Student: How does a binder grip a helical surface where nonpolar side chains, which favor burial, lie among charged ones, which need water or a partner? That is the problem posed by this bacterial YCII-related domain-containing protein.

Target sequence: MTEYLIYFNQQWVGDHDEEWFRGRAPLAKAVVDEMRSAGVYVFAGGLVEDVDEAVTADATSGTVLFTDGPFAESKEHLGGLAVVEVPDLDAAKVWAGKLAVACGWPQEVREFGSHPDAG

Starting minibinder: SEEKNMVAYLKQKDKEGNIYFASAMVYDAEEDKAYFIDDEDLTDEEFLEKVKEILGDVSEEDLKKVEEEMEKAAEILEKEGKEVVTGHVILN

Co-folded model of the target and the binder:
Amino acid sequence: MTEYLIYFNQQWVGDHDEEWFRGRAPLAKAVVDEMRSAGVYVFAGGLVEDVDEAVTADATSGTVLFTDGPFAESKEHLGGLAVVEVPDLDAAKVWAGKLAVACGWPQEVREFGSHPDAG
Amino acid sequence: SEEKNMVAYLKQKDKEGNIYFASAMVYDAEEDKAYFIDDEDLTDEEFLEKVKEILGDVSEEDLKKVEEEMEKAAEILEKEGKEVVTGHVILN
């Protein structure tokens, strides 16, 4: 079993009115509920749309600095994600396909890497 | 429950200009369950039959709503040069 990230950036969503999004929300919820029923659910959530609510922490100068807003060099911003634990990429692609249909915008699948033990 | 049945779909146009269903989802609000349809070569008529099979009692008005939305999607694929279009319909 391996953990996979299924995510989208806000810029992939496209322009739609509020009624369109209200139509999609139950479908997206239904896919996540199916993940829970199938025992593959790890986490899912949408991020607050206003990226100016973000905070950037940067210690590359030698001191931790906090700046309001997203990292200035980023061109796209994470919009939402799901994490599933499945046997392989083919299984993860099935869930990503369901999310792409339910949401109405692209989803990207990436495998979580191994992290060295931090101690 | 106040949730309603829903149909969502993705239509594609291949390199030869053929328009087909790539994927679809039917949400049954009574069961609170989504059914994923991954049969890649469905015609609109075959898709409507699957909607009826999954949901059971679907009114002619609701089937007409689904058909009208699929026709709009096909027009977008033909007229705007797009290769993929998504749509959805909330049923009564």
């Amino acid at each position: 079993m391996t953990e996979y990230l299924i995510y989208f950036n806000q810029q992939w969503v496209g322009d739609h009115d509020e009624e369109w999004f209200r139509g999609r929300a139950p479908l997206a919820k239904a896919v996540v509920d199916e993940m829970r029923s199938a025992g593959v659910y790890v986490f899912a959530g949408g991020l607050v749309e206003d990226v100016d609510e973000a905070v950037t922490a940067d210690a590359t100068s030698g001191t931790v600095l906090f700046t309001d807003g997203p990292f200035a060099e980023s061109k796209e911003h994470l919009g939402g994600l799901a994490v599933v634990e499945v046997p392989d990429l083919d299984a993860a692609k099935v869930w990503a396909g369901k999310l792409a249909v339910a949401c109405g915008w692209p989803q990207e699948v990436r495998e979580f890497g191994s992290h060295p033990d931090a101690g | 429950s106040e949730e309603k049945n829903m149909v969502a779909y993705l239509k594609q146009k291949d390199k030869e200009g053929n328009i087909y269903f790539a994927s679809a989802m039917v949400y049954d609000a009574e069961e609170d369950k989504a059914y994923f349809i991954d049969d890649e070569d469905l015609t609109d008529e075959e898709f409507l039959e699957k909607v009826k099979e999954i949901l059971g009692d679907v009114s002619e008005e609701d089937l007409k709503k689904v058909e009208e939305e699929m026709e709009k999607a096909a027009e977008i694929l033909e007229k705007e040069g797009k290769e993929v279009v998504t749509g959805h319909v909330i049923l009564n």

Tutor: This binder approaches mainly with its strands. All structures and outcomes here come from computation, with no experiment behind them. Each trial replaces binder residues in the baseline, the best design so far.

Student: Do Met6 to Trp, Ala8 to Pro and Phe36 to Asn make the binder stick better?

Tutor: No, predicted binding is much worse. Met6 lay against target Gly23, Pro26 and Leu27, and Phe36 against target Gly97, Lys98 and Val101. The variant has no reliable placement, though proline, lacking a backbone NH, may disrupt its strand.

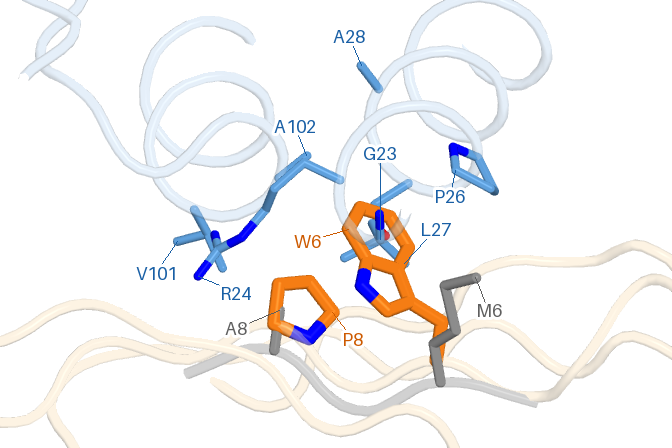
Met6 to Trp and Ala8 to Pro on the earlier pose near target Leu27, with old side chains gray, new ones orange and target residues blue. These views use one predicted model apiece and draw its polar contacts as dashes; some don't hold up in repeat predictions, and the text doesn't count them.

Student: Is binding enhanced by Asp32 to Glu with Phe36 to Tyr?

Tutor: No, it is predicted to diminish. Asp32 formed a salt bridge with target Lys29. Both replacements are conservative, yet the pose becomes uncertain, leaving the loss unexplained.

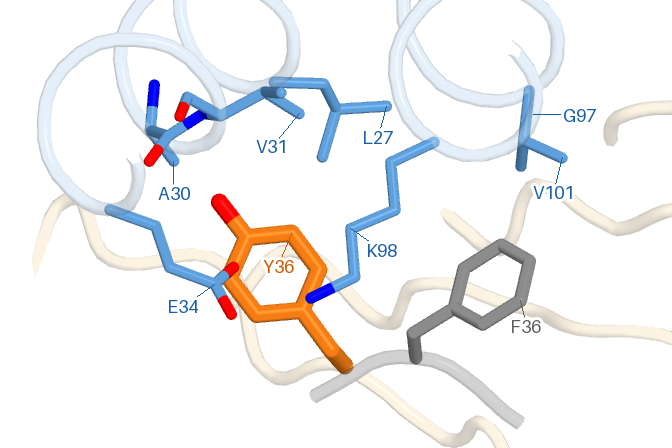
Phe36 to Tyr near target Lys98 and Val101.

Student: What is the impact of Ala34 to Val with Phe36 to Asn?

Tutor: Negative, by prediction. Ala34 only grazed target Ala30 and Glu34. No dependable pose emerges, but a polar amide may poorly replace the ring against target Val101.

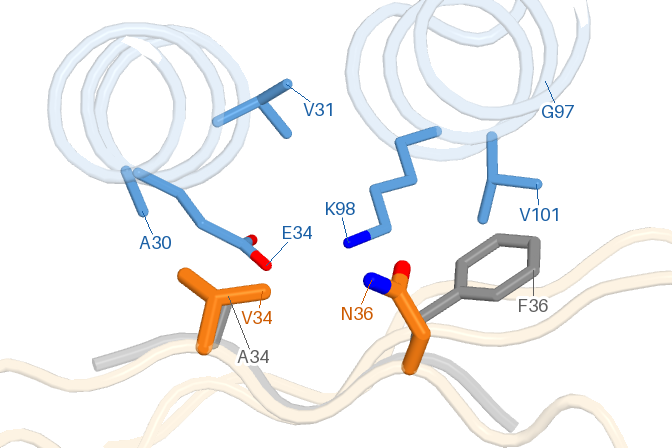
Ala34 to Val and Phe36 to Asn on the earlier pose, near target Ala30 and Val101.

Student: Do Tyr27 to Val, Asp32 to His and His88 to Asn help?

Tutor: No, modelled binding worsens greatly. Tyr27 rested on target Leu27 and Ala30, and His88 hydrogen-bonded to target Arg24. These contacts and the Asp32 salt bridge are all at risk, but the new arrangement is unclear.

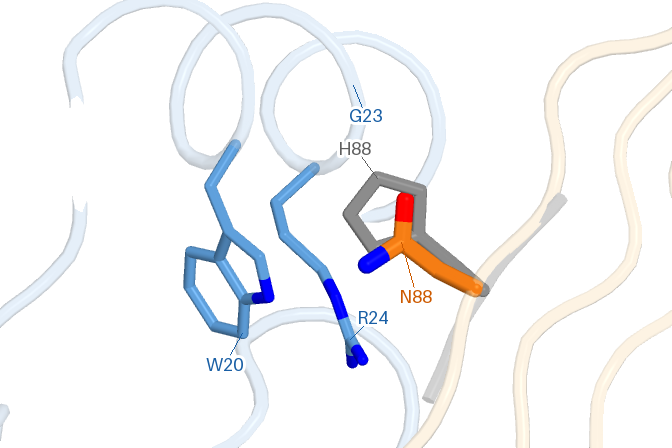
His88 to Asn on the earlier pose, near target Trp20 and Arg24.

Student: Is binding enhanced by Asp32 to Asn with Ile90 to His?

Tutor: No, a steep decline is expected. Asparagine lacks the charge that paired with target Lys29, while Ile90 hardly reached target Gly23. With no trustworthy pose, the cause stays open.

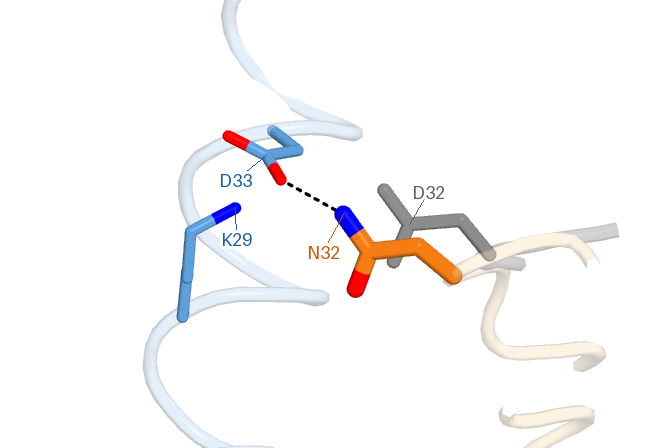
Asp32 to Asn near target Lys29 and Asp33.

Student: How would you describe Met6 to Asn, Ser23 to Tyr and Ala34 to Val?

Tutor: Strongly positive in the prediction, and all three enter the baseline. The pose shifts. Asn6 hydrogen-bonds to the backbone of target Gly23, accessible because glycine has no side chain. Tyr23 covers target Lys98 and Val101, where serine scarcely reached, and Val34 meets target Leu27 and Ala30. Binder Lys4 also gains a salt bridge to target Glu19, while Tyr27 gives up its earlier contacts. Better coverage plausibly helps, but no replacement can claim the gain alone.

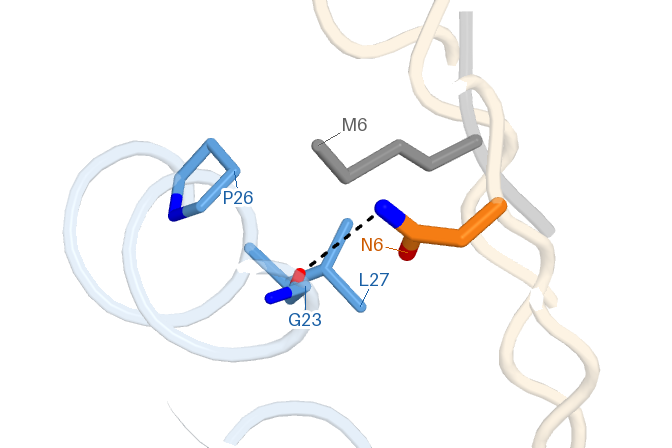
Met6 to Asn near target Gly23, Pro26 and Leu27.

Student: Do Glu3 to Asp, Tyr9 to Phe and Val34 to Ala tighten binding?

Tutor: No, predicted binding falls sharply. Asp3 loses the contact with target Arg22, and position 9 stays peripheral. Ala34 leaves target Leu27 and only brushes Ala30, suggesting that valine's branches fill useful space.

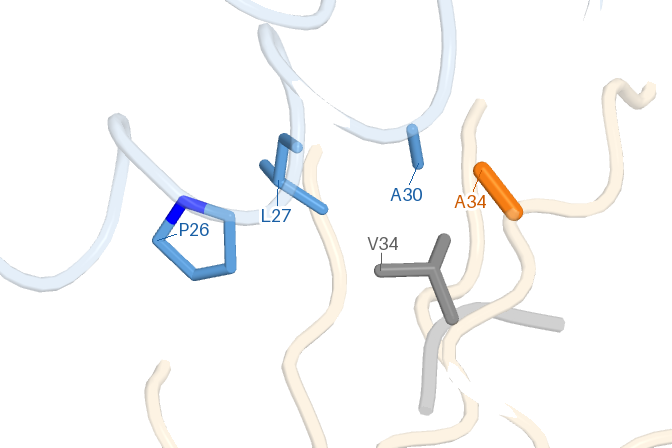
Val34 to Ala near target Leu27 and Ala30.

Student: Is binding enhanced by Glu3 to Lys, Tyr23 to Ala and Met25 to Ser?

Tutor: No, it is computed to be greatly diminished. In a shifted pose, Lys3 pairs with target Glu18 and Ser25 bonds to the target's Gly23 backbone. These apparently cannot offset losing Tyr23 on target Lys98 and Val101, and Met25 on target Leu27, Val101 and Ala102.

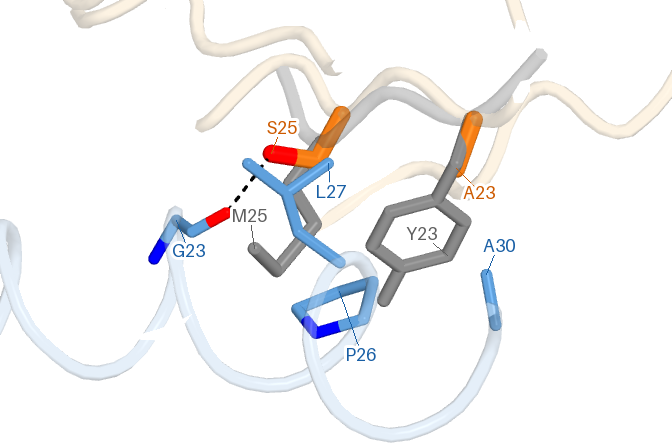
Met25 to Ser and Tyr23 to Ala near target Pro26 and Leu27, with the old binder laid onto the new pose.

Student: What is the effect of Leu10 to Tyr with Tyr27 to Ile?

Tutor: Very negative, the model suggests. Leu10 sat against target Val101, and Tyr27 against target Pro26. A larger ring at 10 might crowd the interface, but the placement is too uncertain to tell.

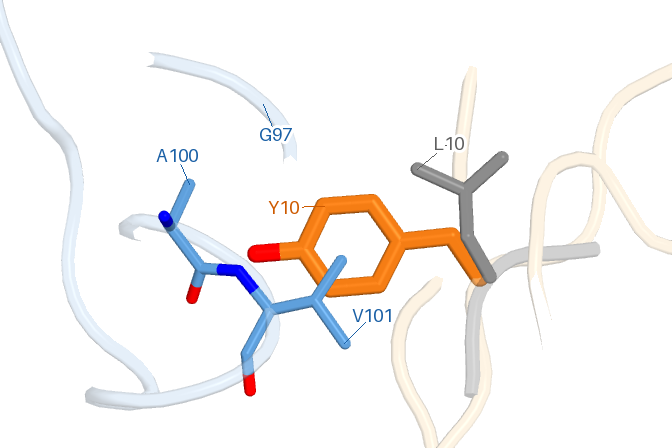
Leu10 to Tyr on the earlier pose, near target Val101.

Student: Do Tyr27 to His, Asp38 to His and His88 to Met improve the grip?

Tutor: No, it is predicted to be far weaker. His27 still touches target Pro26, and Met88 adds target Trp20 to its contacts. However, His38 loses aspartate's salt bridge to target Lys98, which may matter more.

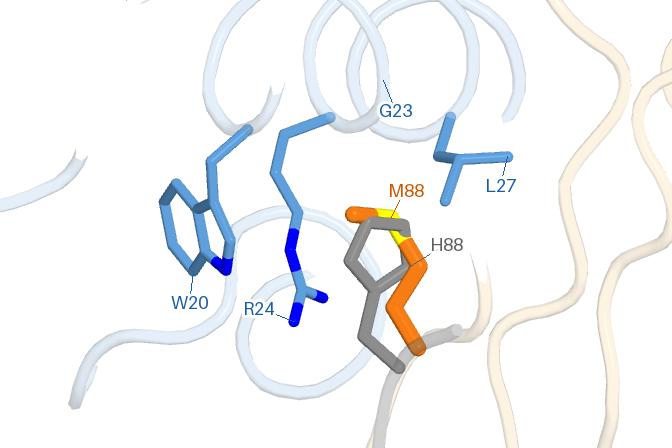
His88 to Met near target Trp20, Gly23 and Arg24.

Student: Is binding enhanced by Asn6 to His with Tyr23 to Asp?

Tutor: No, modelled binding is much diminished. His6 touches target Gly23 without the hydrogen bond, and Asp23 only skims target Lys98 and Val101. A short carboxylate seems a poor substitute for a broad ring, even near lysine.

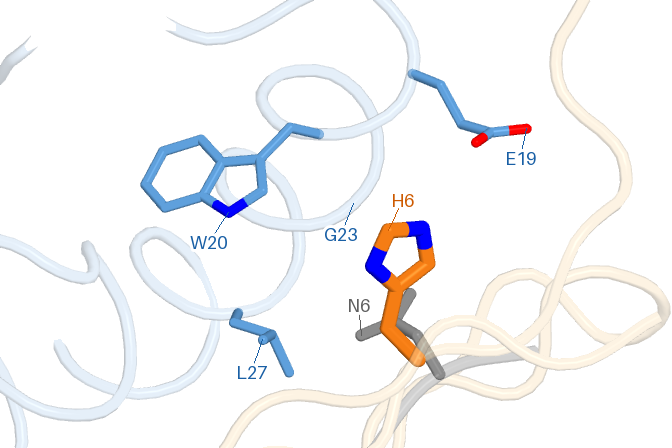
Asn6 to His near target Gly23.

Student: How do Asp38 to Ser and Ile90 to Thr fare?

Tutor: Very poorly, by prediction. Serine cannot form a salt bridge with target Lys98, and threonine offers less nonpolar surface where Ile90 leaned on target Glu19. Either could matter, as no convincing pose appears.

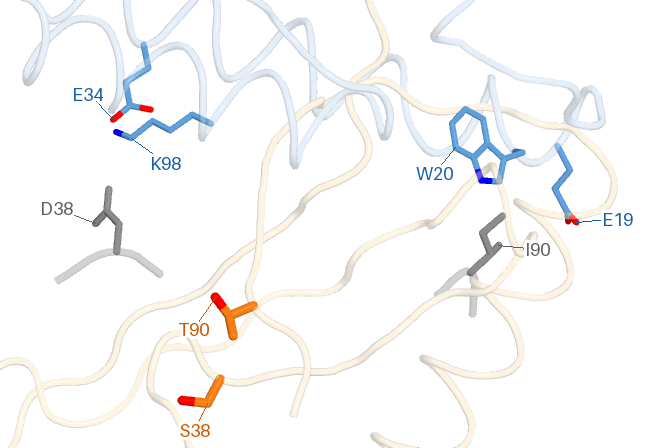
Asp38 to Ser and Ile90 to Thr on the earlier pose, near target Lys98 and Glu19.

Student: Do Lys4 to Arg, Leu10 to Gln and Tyr23 to Asn make it stick better?

Tutor: No, expected binding is far worse. Arg4 keeps the bridge to target Glu19. Gln10 and Asn23 still touch target Val101, but burying amides against hydrocarbon is probably costly. Positions 23 and 38 also lose hold of target Lys98.

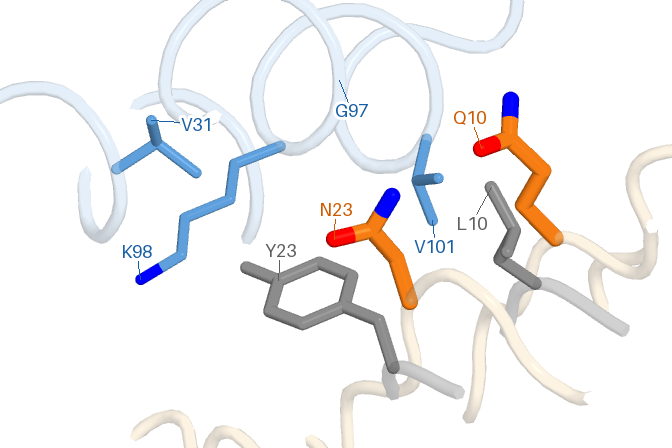
Tyr23 to Asn and Leu10 to Gln near target Lys98 and Val101.

Student: Is binding enhanced by Tyr23 to Ala, Met25 to Ala and Val34 to Ser?

Tutor: No, the prediction drops steeply. The binder sits differently, with Ser34 hydrogen-bonded to target Asp33, but both alanines make only glancing contacts. Leaving target Leu27 and Val101 poorly covered likely outweighs that bond.

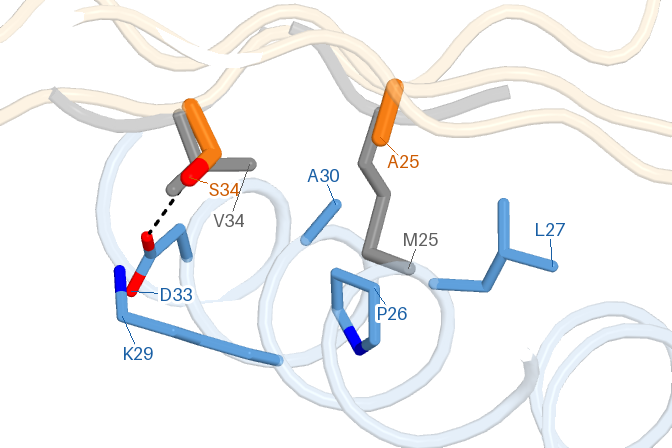
Met25 to Ala and Val34 to Ser near target Leu27 and Asp33, with the old binder laid onto the new pose.

Student: What is the impact of Asn6 to His with Tyr9 to Arg?

Tutor: Heavily negative in the model. Tyr9 only grazed target Val101, while Asn6 bonded to target Gly23. Histidine may again miss that bond, though the pose is unresolved.

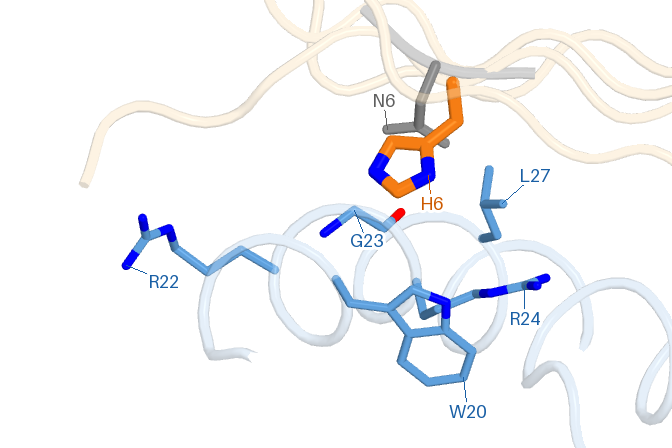
Asn6 to His on the earlier pose, near target Gly23 and Arg24.

Student: Do Phe36 to Val and Asp38 to Glu strengthen binding?

Tutor: Yes, predicted binding improves, and both join the baseline. Val36 keeps phenylalanine's contact with target Glu34 but drops target Ala30. Glu38 retains the bridge to target Lys98, still close to the like charge of target Glu34. Binder Tyr23 gains a hydrogen bond to that glutamate, perhaps because valine leaves room, although the two replacements cannot be separated.

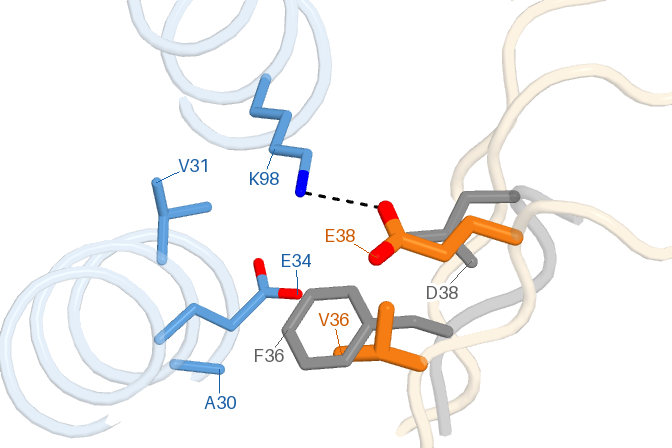
Asp38 to Glu and Phe36 to Val near target Glu34 and Lys98.

Student: Is binding enhanced by Tyr27 to Phe with Glu38 to Arg?

Tutor: No, it is predicted to diminish greatly. Phe27 keeps the contact with target Pro26. Arg38 swaps partners, pairing with target Glu34 while facing the positive Lys98. That trade may be unfavorable, though the missing hydroxyl at 27 could contribute.

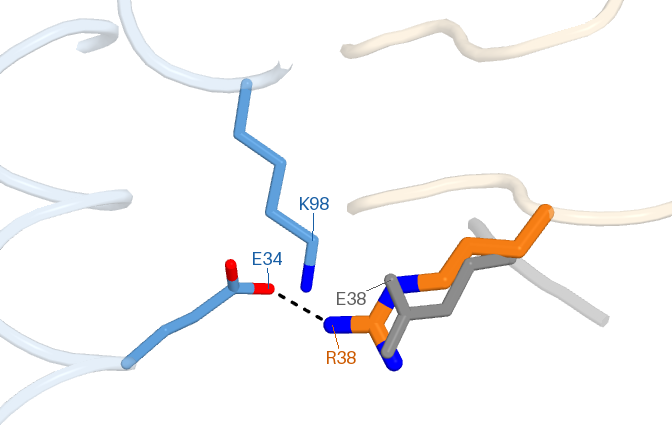
Glu38 to Arg near target Glu34 and Lys98.

Student: How would you describe Ala8 to Ser with Tyr23 to Glu?

Tutor: As strongly negative, going by the predictions. Ala8 lightly touched target Arg24, Leu27 and Val101. Glu23 removes the ring and the hydroxyl that bonded to target Glu34, and might repel that residue, but no firm pose confirms this.

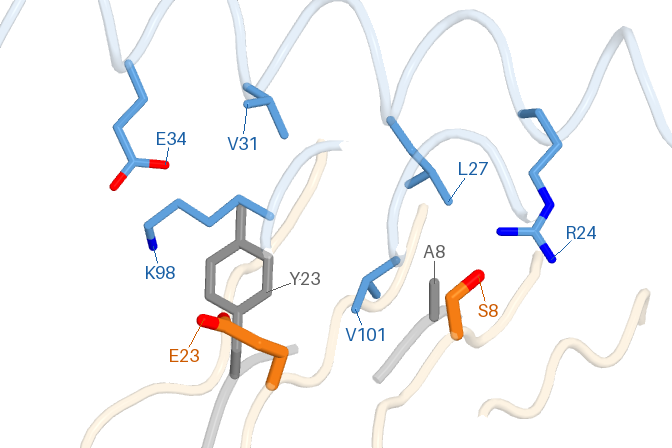
Tyr23 to Glu and Ala8 to Ser near target Glu34, Val101 and Leu27.

Student: Which design comes out best?

Tutor: The one carrying Met6 to Asn, Ser23 to Tyr, Ala34 to Val, Phe36 to Val and Asp38 to Glu. Its interface is confidently modelled, and it is predicted to bind far better than the start.

Final sequence: SEEKNNVAYLKQKDKEGNIYFAYAMVYDAEEDKVYVIEDEDLTDEEFLEKVKEILGDVSEEDLKKVEEEMEKAAEILEKEGKEVVTGHVILN

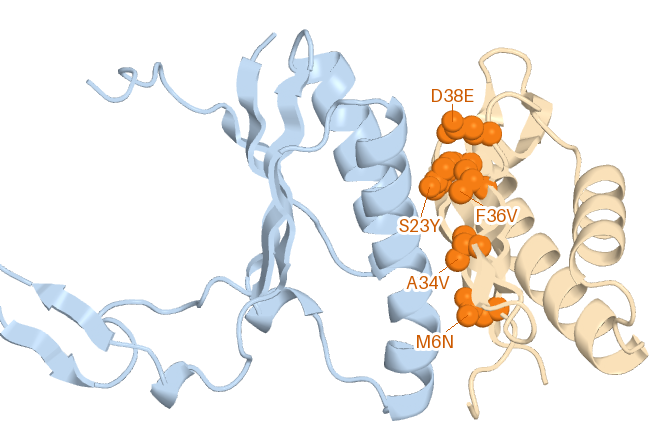
The final complex, target pale blue and binder pale orange, with side chains that differ from the start as orange spheres.

Student: So what does this target want from a binder?

Tutor: The predictions favor a nonpolar core, with binder Leu10, Met25 and Val34 covering target Val101, Ala102, Val31, Leu27 and Ala30. Tyrosine at 23 suits both chemistries, laying its ring on target Lys98 and Val101 and offering its hydroxyl to target Glu34, beside a compact Val36.

Around that core, they favor binder Asn6 bonding to the target's Gly23 backbone, Lys4 pairing with target Glu19, and an acid at 38 for target Lys98. Binder Tyr27, His88 and Ile90 add contacts with target Pro26, Arg24 and Glu19.

They disfavor small or polar substitutes in the core, histidine at 6, and losing the negative charge at 38, even when new polar contacts appear. Since replacements always come in groups, each preference remains an inference.